Designing a minibinder against a Frigoribacterium excisionase family protein

The chemical problem at this site is to satisfy a strongly basic surface and a greasy one at once. The target, an excisionase family DNA binding protein from an unclassified Frigoribacterium, presents loops rich in arginine and lysine beside a helix with exposed alanine and aromatic side chains. All structures and binding changes described here were computed from modelled interfaces, and none was measured.

Target: MSAETLPARMTVKQVAAEFGKHPDTVRKACESGELFATQRIKGGRWSIRPDSVDHWLDGTPDPAREAHQRFAATV

Starting binder: SDEEEFEEILRAFKKALRIAKEAGIKSENLIQLIYYIMSTVIDYKMGSPEERKKILKELKELVDELEEKLEEALAQ

A model of the two together, with the target as the first chain:
């Protein structure tokens, strides 16, 4: 099974396993904002989109982050 | 249908946001939950049909939680 069948939402552990990164690297990227991710509660589990990981690794703008910002501006 | 349920949940979410904003609610936990729900709405819109069904169930639970927390905050 390949990356194209990944779930819409991944944990730090899942991202680390699927993308060949150390969990600490993934977690630090979420915390710094380098990798777009959200938490249900402060200090809790990170929820990460697979396509956001691609953008993080490529260093390209993340459409999901932009969509989130646009939604927040309309409410 | 799932689309009708999504629209109902989205309306409930937006109503809760308006109430929180008008009441001047500044709870960090509430704000965090609101941003998480926004992200979840986006995930629903971008998800496959299979993923949407699972996300819709979670979205209902999150909005229910938001309404409960908002009610608690207003009672203080």
């Amino acid at each position: 099974m390949s990356a194209e069948t990944l779930p819409a939402r991944m944990t730090v552990k899942q991202v680390a396993a699927e993308f060949g990164k150390h969990p600490d690297t993934v977690r630090k990227a979420c915390e710094s904002g380098e990798l777009f991710a959200t938490q249900r509660i402060k200090g809790g589990r990170w929820s990460i989109r697979p396509d956001s990981v691609d953008h993080w690794l490529d260093g390209t703008p993340d459409p999901a982050r932009e969509a989130h910002q646009r939604f927040a501006a309309t409410v | 249908s799932d689309e009708e349920e999504f629209e109902e949940i989205l309306r409930a979410f937006k109503k809760a946001l308006r109430i929180a904003k008008e009441a001047g609610i500044k709870s960090e936990n509430l704000i965090q939950l609101i941003y998480y729900i926004m992200s979840t709405v986006i995930d629903y819109k971008m998800g496959s049909p299979e993923e949407r069904k699972k996300i819709l169930k979670e979205l209902k639970e999150l909005v229910d939680e938001l309404e409960e927390k908002l009610e608690e905050a207003l009672a203080q």

The 76-residue binder laid its second helix across both surfaces, flanked by its first and third. Swaps are always in the binder, and target residues are marked as such.

Mutant 1 combined L33A, M46Q, E58D and E65Q. L33 had grazed target R40, M46 had rested against target R49, and E58 and E65 had formed salt bridges with target R9 and R40, respectively. Predicted affinity decreased. The model could not place the complex reliably, so weakened charge pairing is only a possible cause.

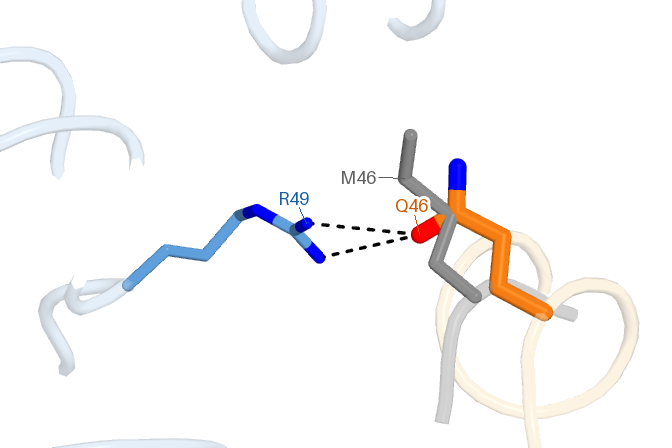
M46Q near target R49, with the old side chain gray, the new one orange and the target blue. Each close-up shows one of several predicted models, with close polar atoms joined by dashes; a bond that most other predictions lack is treated as absent in the text.

Mutant 2 carried M46E alone, replacing the methionine against target R49. It underperformed in silico. Glutamate formed a salt bridge with R49, and binder S39 gained a hydrogen bond to target R9, but binder Q32 and Y36 lost theirs to target Q39 and R9. The new charge pair apparently did not repay the lost packing and rearranged neighbours.

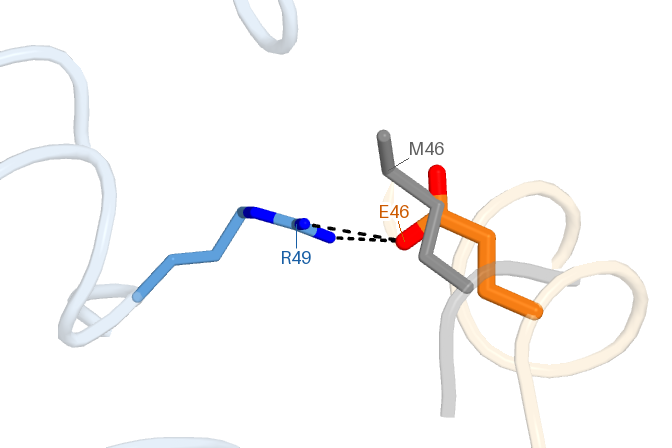
M46E beside target R49.

Mutant 3 brought together L10I, K21Y, D43S and M46R. L10 and K21 had brushed target F71 and V75, D43 had paired with target R9 and R49, and M46 had lain against R49. It was inferior by the score. Serine lost both salt bridges, while arginine reached target D51 but sat close to the like charge of R49. Both plausibly suited this basic patch poorly, though neither was isolated.

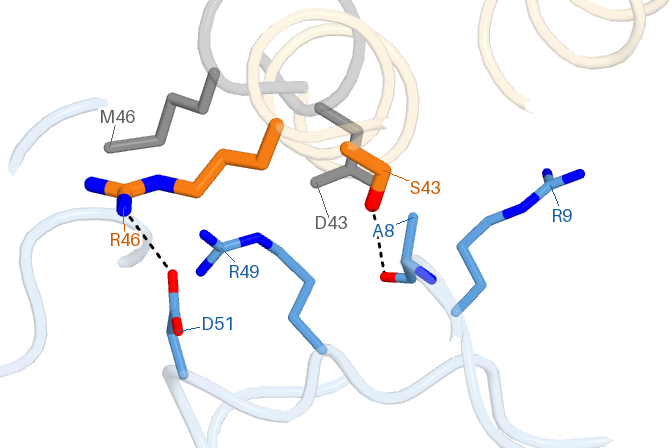
M46R and D43S with target A8, R9, R49 and D51.

Mutant 4, E28D, shortened the acid paired with target K42. Predicted affinity was essentially unchanged. Aspartate kept the salt bridge, presumably because the flexible lysine could accommodate either length.

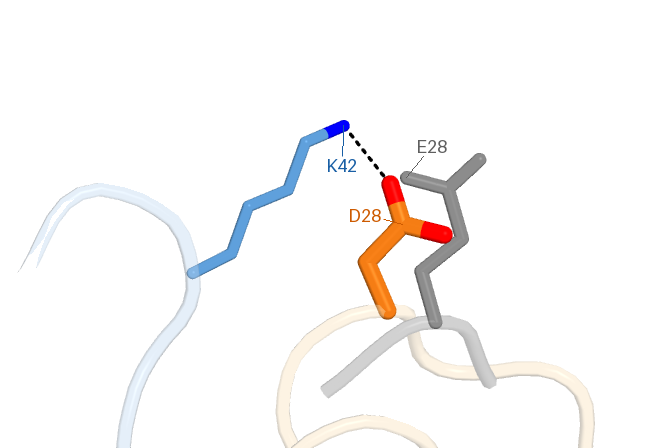
E28D beside target K42.

Mutant 5, L62W, enlarged a helix 3 residue that leaned on target R40. The swap was expected to hurt. Tryptophan still met R40 but found no new partner, and binder D43 lost its close packing with target R9. The bulky ring may have nudged the helices out of their fit.

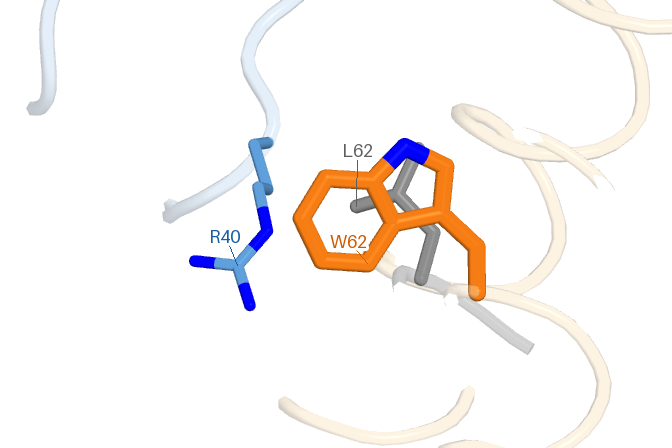
L62W beside target R40.

Mutant 6 paired I42T with E65Q. I42 had nestled against target A67 and F71, and E65 had bridged to target R40. It underperformed the running best in silico. Threonine only skimmed target A64, A67 and H68, while glutamine held R40 by a hydrogen bond. A polar group on a nonpolar patch seems the likelier cost, although the swaps were not separated.

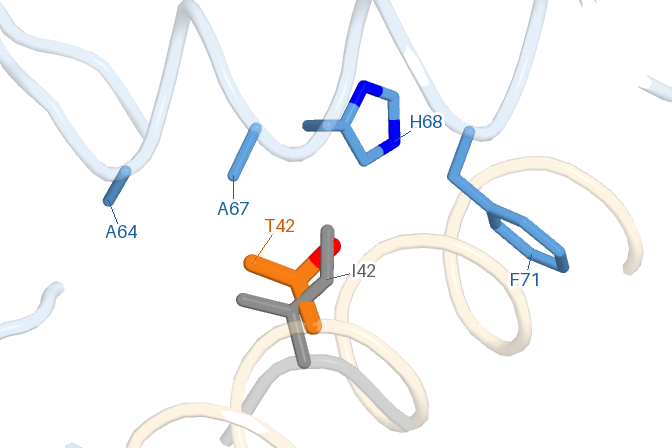
I42T among target A64, A67, H68 and F71.

Mutant 7, E65T, removed the acid facing target R40. The score hardly moved. Threonine made only a glancing contact with R40, suggesting that this salt bridge was dispensable and strengthening the suspicion of I42T in mutant 6.

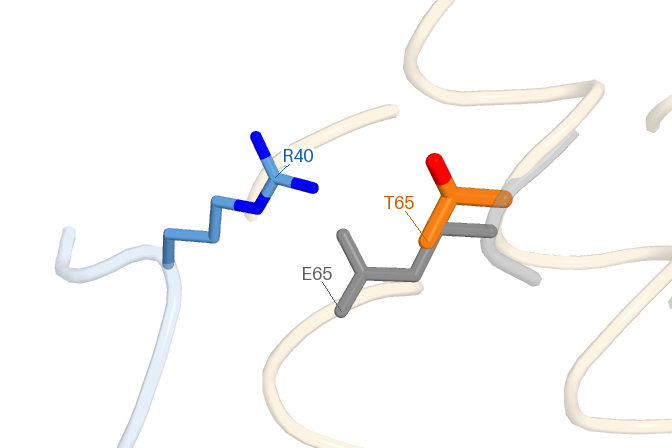
E65T beside target R40.

Mutant 8 contained L17Q, M38L, E51D and E65D. L17 had touched target V75; M38, target H68, F71 and A72; E51, target A8; and E65, target R40. Predicted affinity decreased. Only position 51 lost its partner, but elsewhere binder F13, D43 and M46 lost packing against target F71, R9 and R49. The interface seems to have loosened, with no single swap clearly responsible.

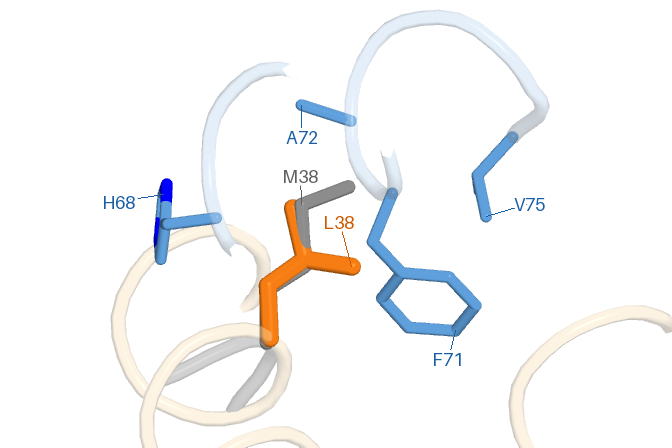
M38L with target H68, F71, A72 and V75.

Mutant 9 joined I42V, at the contact with target A67 and F71, to L56V, which had no lasting partner on the target. Predicted affinity increased, and it became the running best. Valine 42 sat against target A67 and H68, binder T40 came against target R9, and position 56 stayed off the interface. Valine resembles threonine in shape but is nonpolar, so a compact hydrophobe probably fits here, though L56V may have contributed.

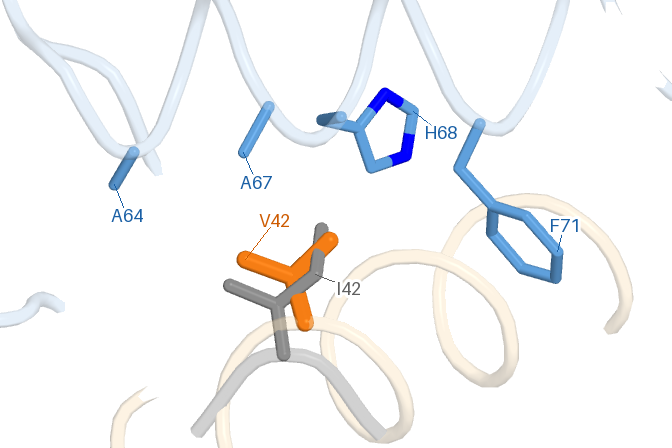
I42V among target A64, A67, H68 and F71.

Mutant 10 added E28L, Y35N, M38L and L62F to that design. E28 had paired with target K42, the backbone of Y35 had bonded to target H68, M38 had covered target H68, F71, A72 and V75, and L62 had met target R40. Predicted affinity decreased sharply. The binder shifted: positions 28 and 62 let go, N35 bonded to the backbone of target R40, and binder F13 and L17 left target F71 and V75. Losing several anchors together probably allowed the slide.

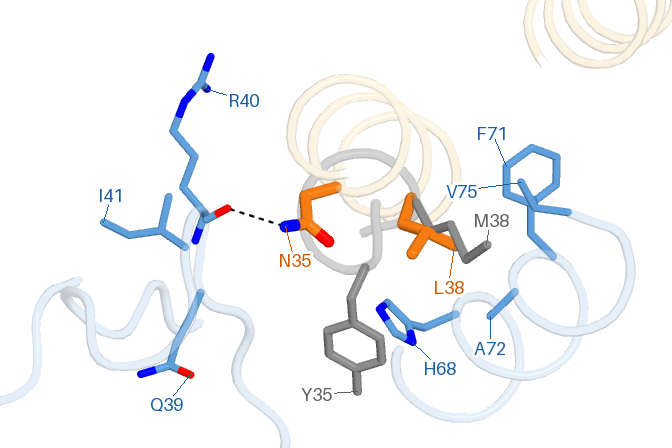
M38L and Y35N with target Q39, R40, I41, H68, F71, A72 and V75.

Mutant 11 comprised N29T, Y36F, M38F and E65A. N29 had grazed target K42; Y36 had bonded to target R9 and lain along target T38, Q39 and R40; M38 had covered the patch around target F71; and E65 had paired with R40. It was level with the running best in silico. Both phenylalanines kept their predecessors' packing, while the bond from position 36 and the salt bridge from 65 disappeared. Nonpolar coverage may matter more than those bonds, although gains and losses could have cancelled.

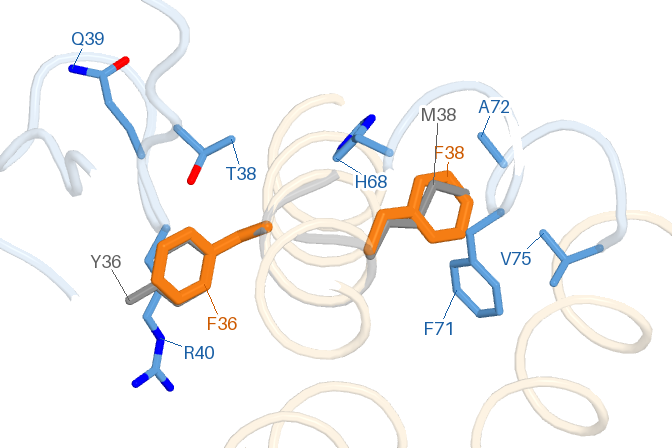
Y36F and M38F with target T38, Q39, R40, H68, F71, A72 and V75.

Mutant 12 carried Y35N alone, where tyrosine had bonded to target H68 through its backbone. It was superior by the score and became the running best. Asparagine kept that bond and added another to H68, probably because its short amide could reach the histidine. The same swap had been in mutant 10, whose companion swaps evidently masked its benefit.

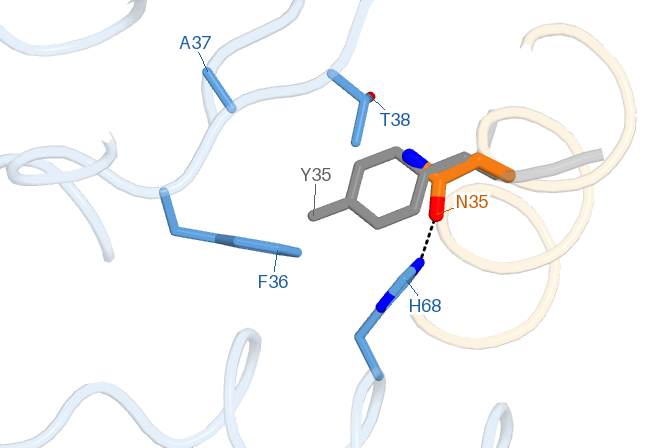
Y35N near target F36, A37, T38 and H68.

Mutant 13, K15R, changed a helix 1 residue without a persistent target contact. Predicted affinity held steady. Arginine kept the charge and likewise found no partner.

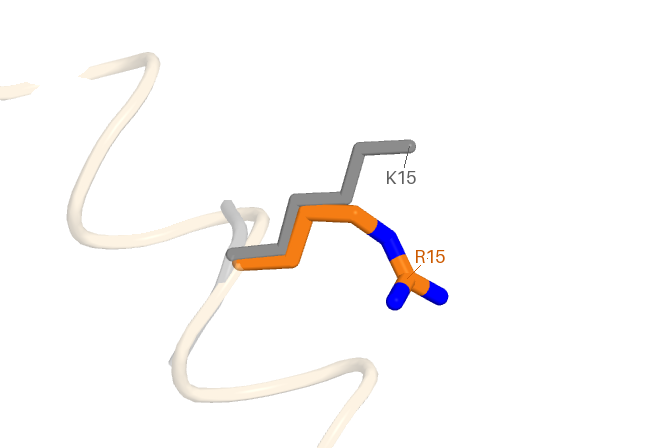
K15R, with no target residue close enough to draw.

Mutant 14 combined K45M, at a position clear of the target, with E51Q, which had rested on target A8. The pair was expected to make little difference. Methionine remained unengaged and glutamine still met A8, a contact that apparently needed no charge.

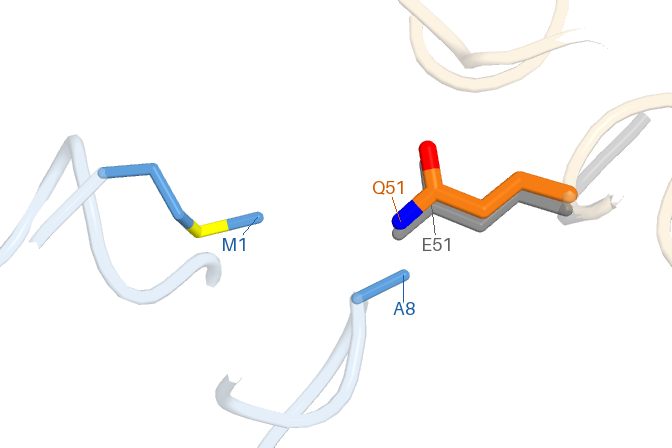
E51Q near target M1 and A8.

Mutant 15, M38A, cut back the side chain spanning target H68, F71, A72 and V75. Predicted affinity decreased. Alanine reached only F71, which suggests that the methionine's value lay in covering this broad patch.

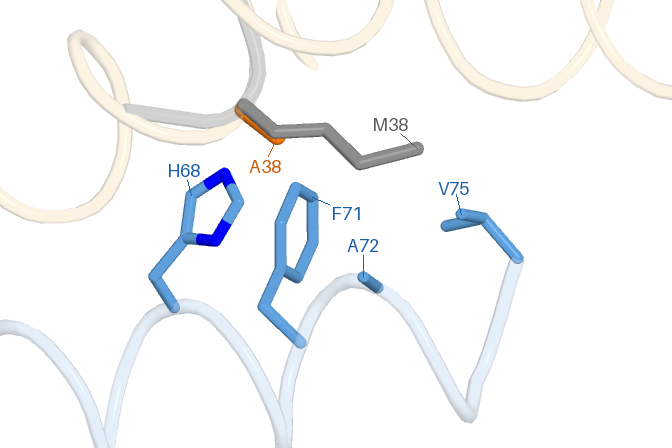
M38A with target H68, F71, A72 and V75.

Mutant 16 introduced I31N, Q32K, E51Q and A73L. Q32 had bonded to the backbone of target Q39 and lain against target I41 and K42, E51 had touched target A8, and I31 and A73 had no regular contacts. It outperformed the running best in silico and replaced it. Lysine bonded to Q39 and lay along Q39, I41 and K42, while binder N29 gained contact with I41 and a bond to the K42 backbone. Positions 31, 51 and 73 were off the interface. A closer fit to this loop may explain the gain, but no swap can be credited alone.

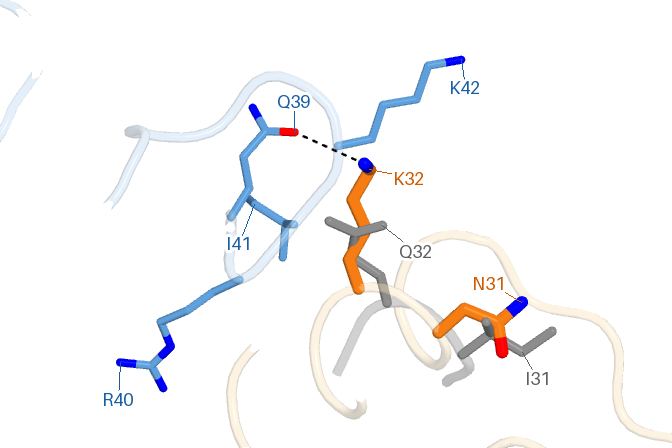
Q32K and I31N near target Q39, R40, I41 and K42.

Mutant 17, K32L, replaced that lysine along target Q39, I41 and K42. The two designs were comparable by the score. Leucine lost Q39 but kept the others, implying that packing here counted for more than charge or hydrogen bonding.

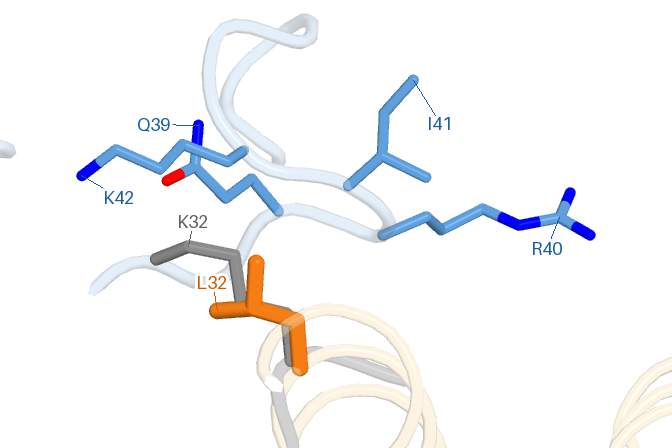
K32L near target Q39, R40, I41 and K42.

Mutant 18, M46F, put a ring where methionine touched target R49 and A64. It was expected to hurt. Phenylalanine kept both and also reached target P63, so the contacts do not explain the loss.

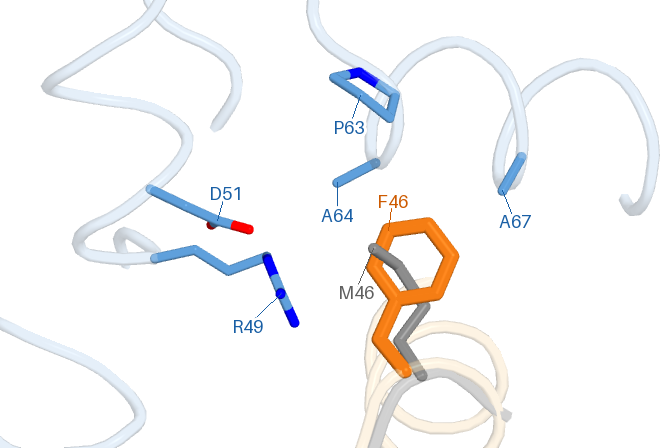
M46F with target R49, D51, P63, A64 and A67.

The best design overall was mutant 16, carrying I31N, Q32K, Y35N, I42V, E51Q, L56V and A73L. Its interface was modelled with confidence, and its predicted affinity was far above that of the start.

Final binder: SDEEEFEEILRAFKKALRIAKEAGIKSENLNKLINYIMSTVVDYKMGSPEQRKKIVKELKELVDELEEKLEELLAQ

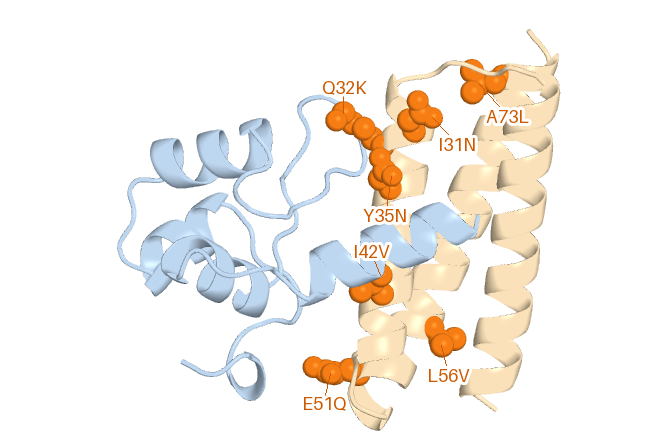
The final complex, with the target pale blue, the binder pale orange and the changed side chains as orange spheres.

Against the target's nonpolar helix, the predictions favor a large hydrophobe at binder position 38 and a compact one, valine, at 42, with binder F13, L17 and V41 covering target F71 and V75. They favor asparagine at binder position 35, beside target H68, although only its backbone bond persisted in the final model.

On the basic loops, they favor an aromatic at binder position 36, a side chain at 32 that can lie along target I41 and K42, and methionine at 46. Acids appear suitable at 43, facing target R9 and R49, and at 28, facing target K42, though neither was removed alone; the acid at 65 seems optional. The predictions argue against alanine at binder position 38, glutamate or phenylalanine at 46 and tryptophan at 62, and, less directly, against a polar residue at 42, arginine at 46, or replacing several anchors at once.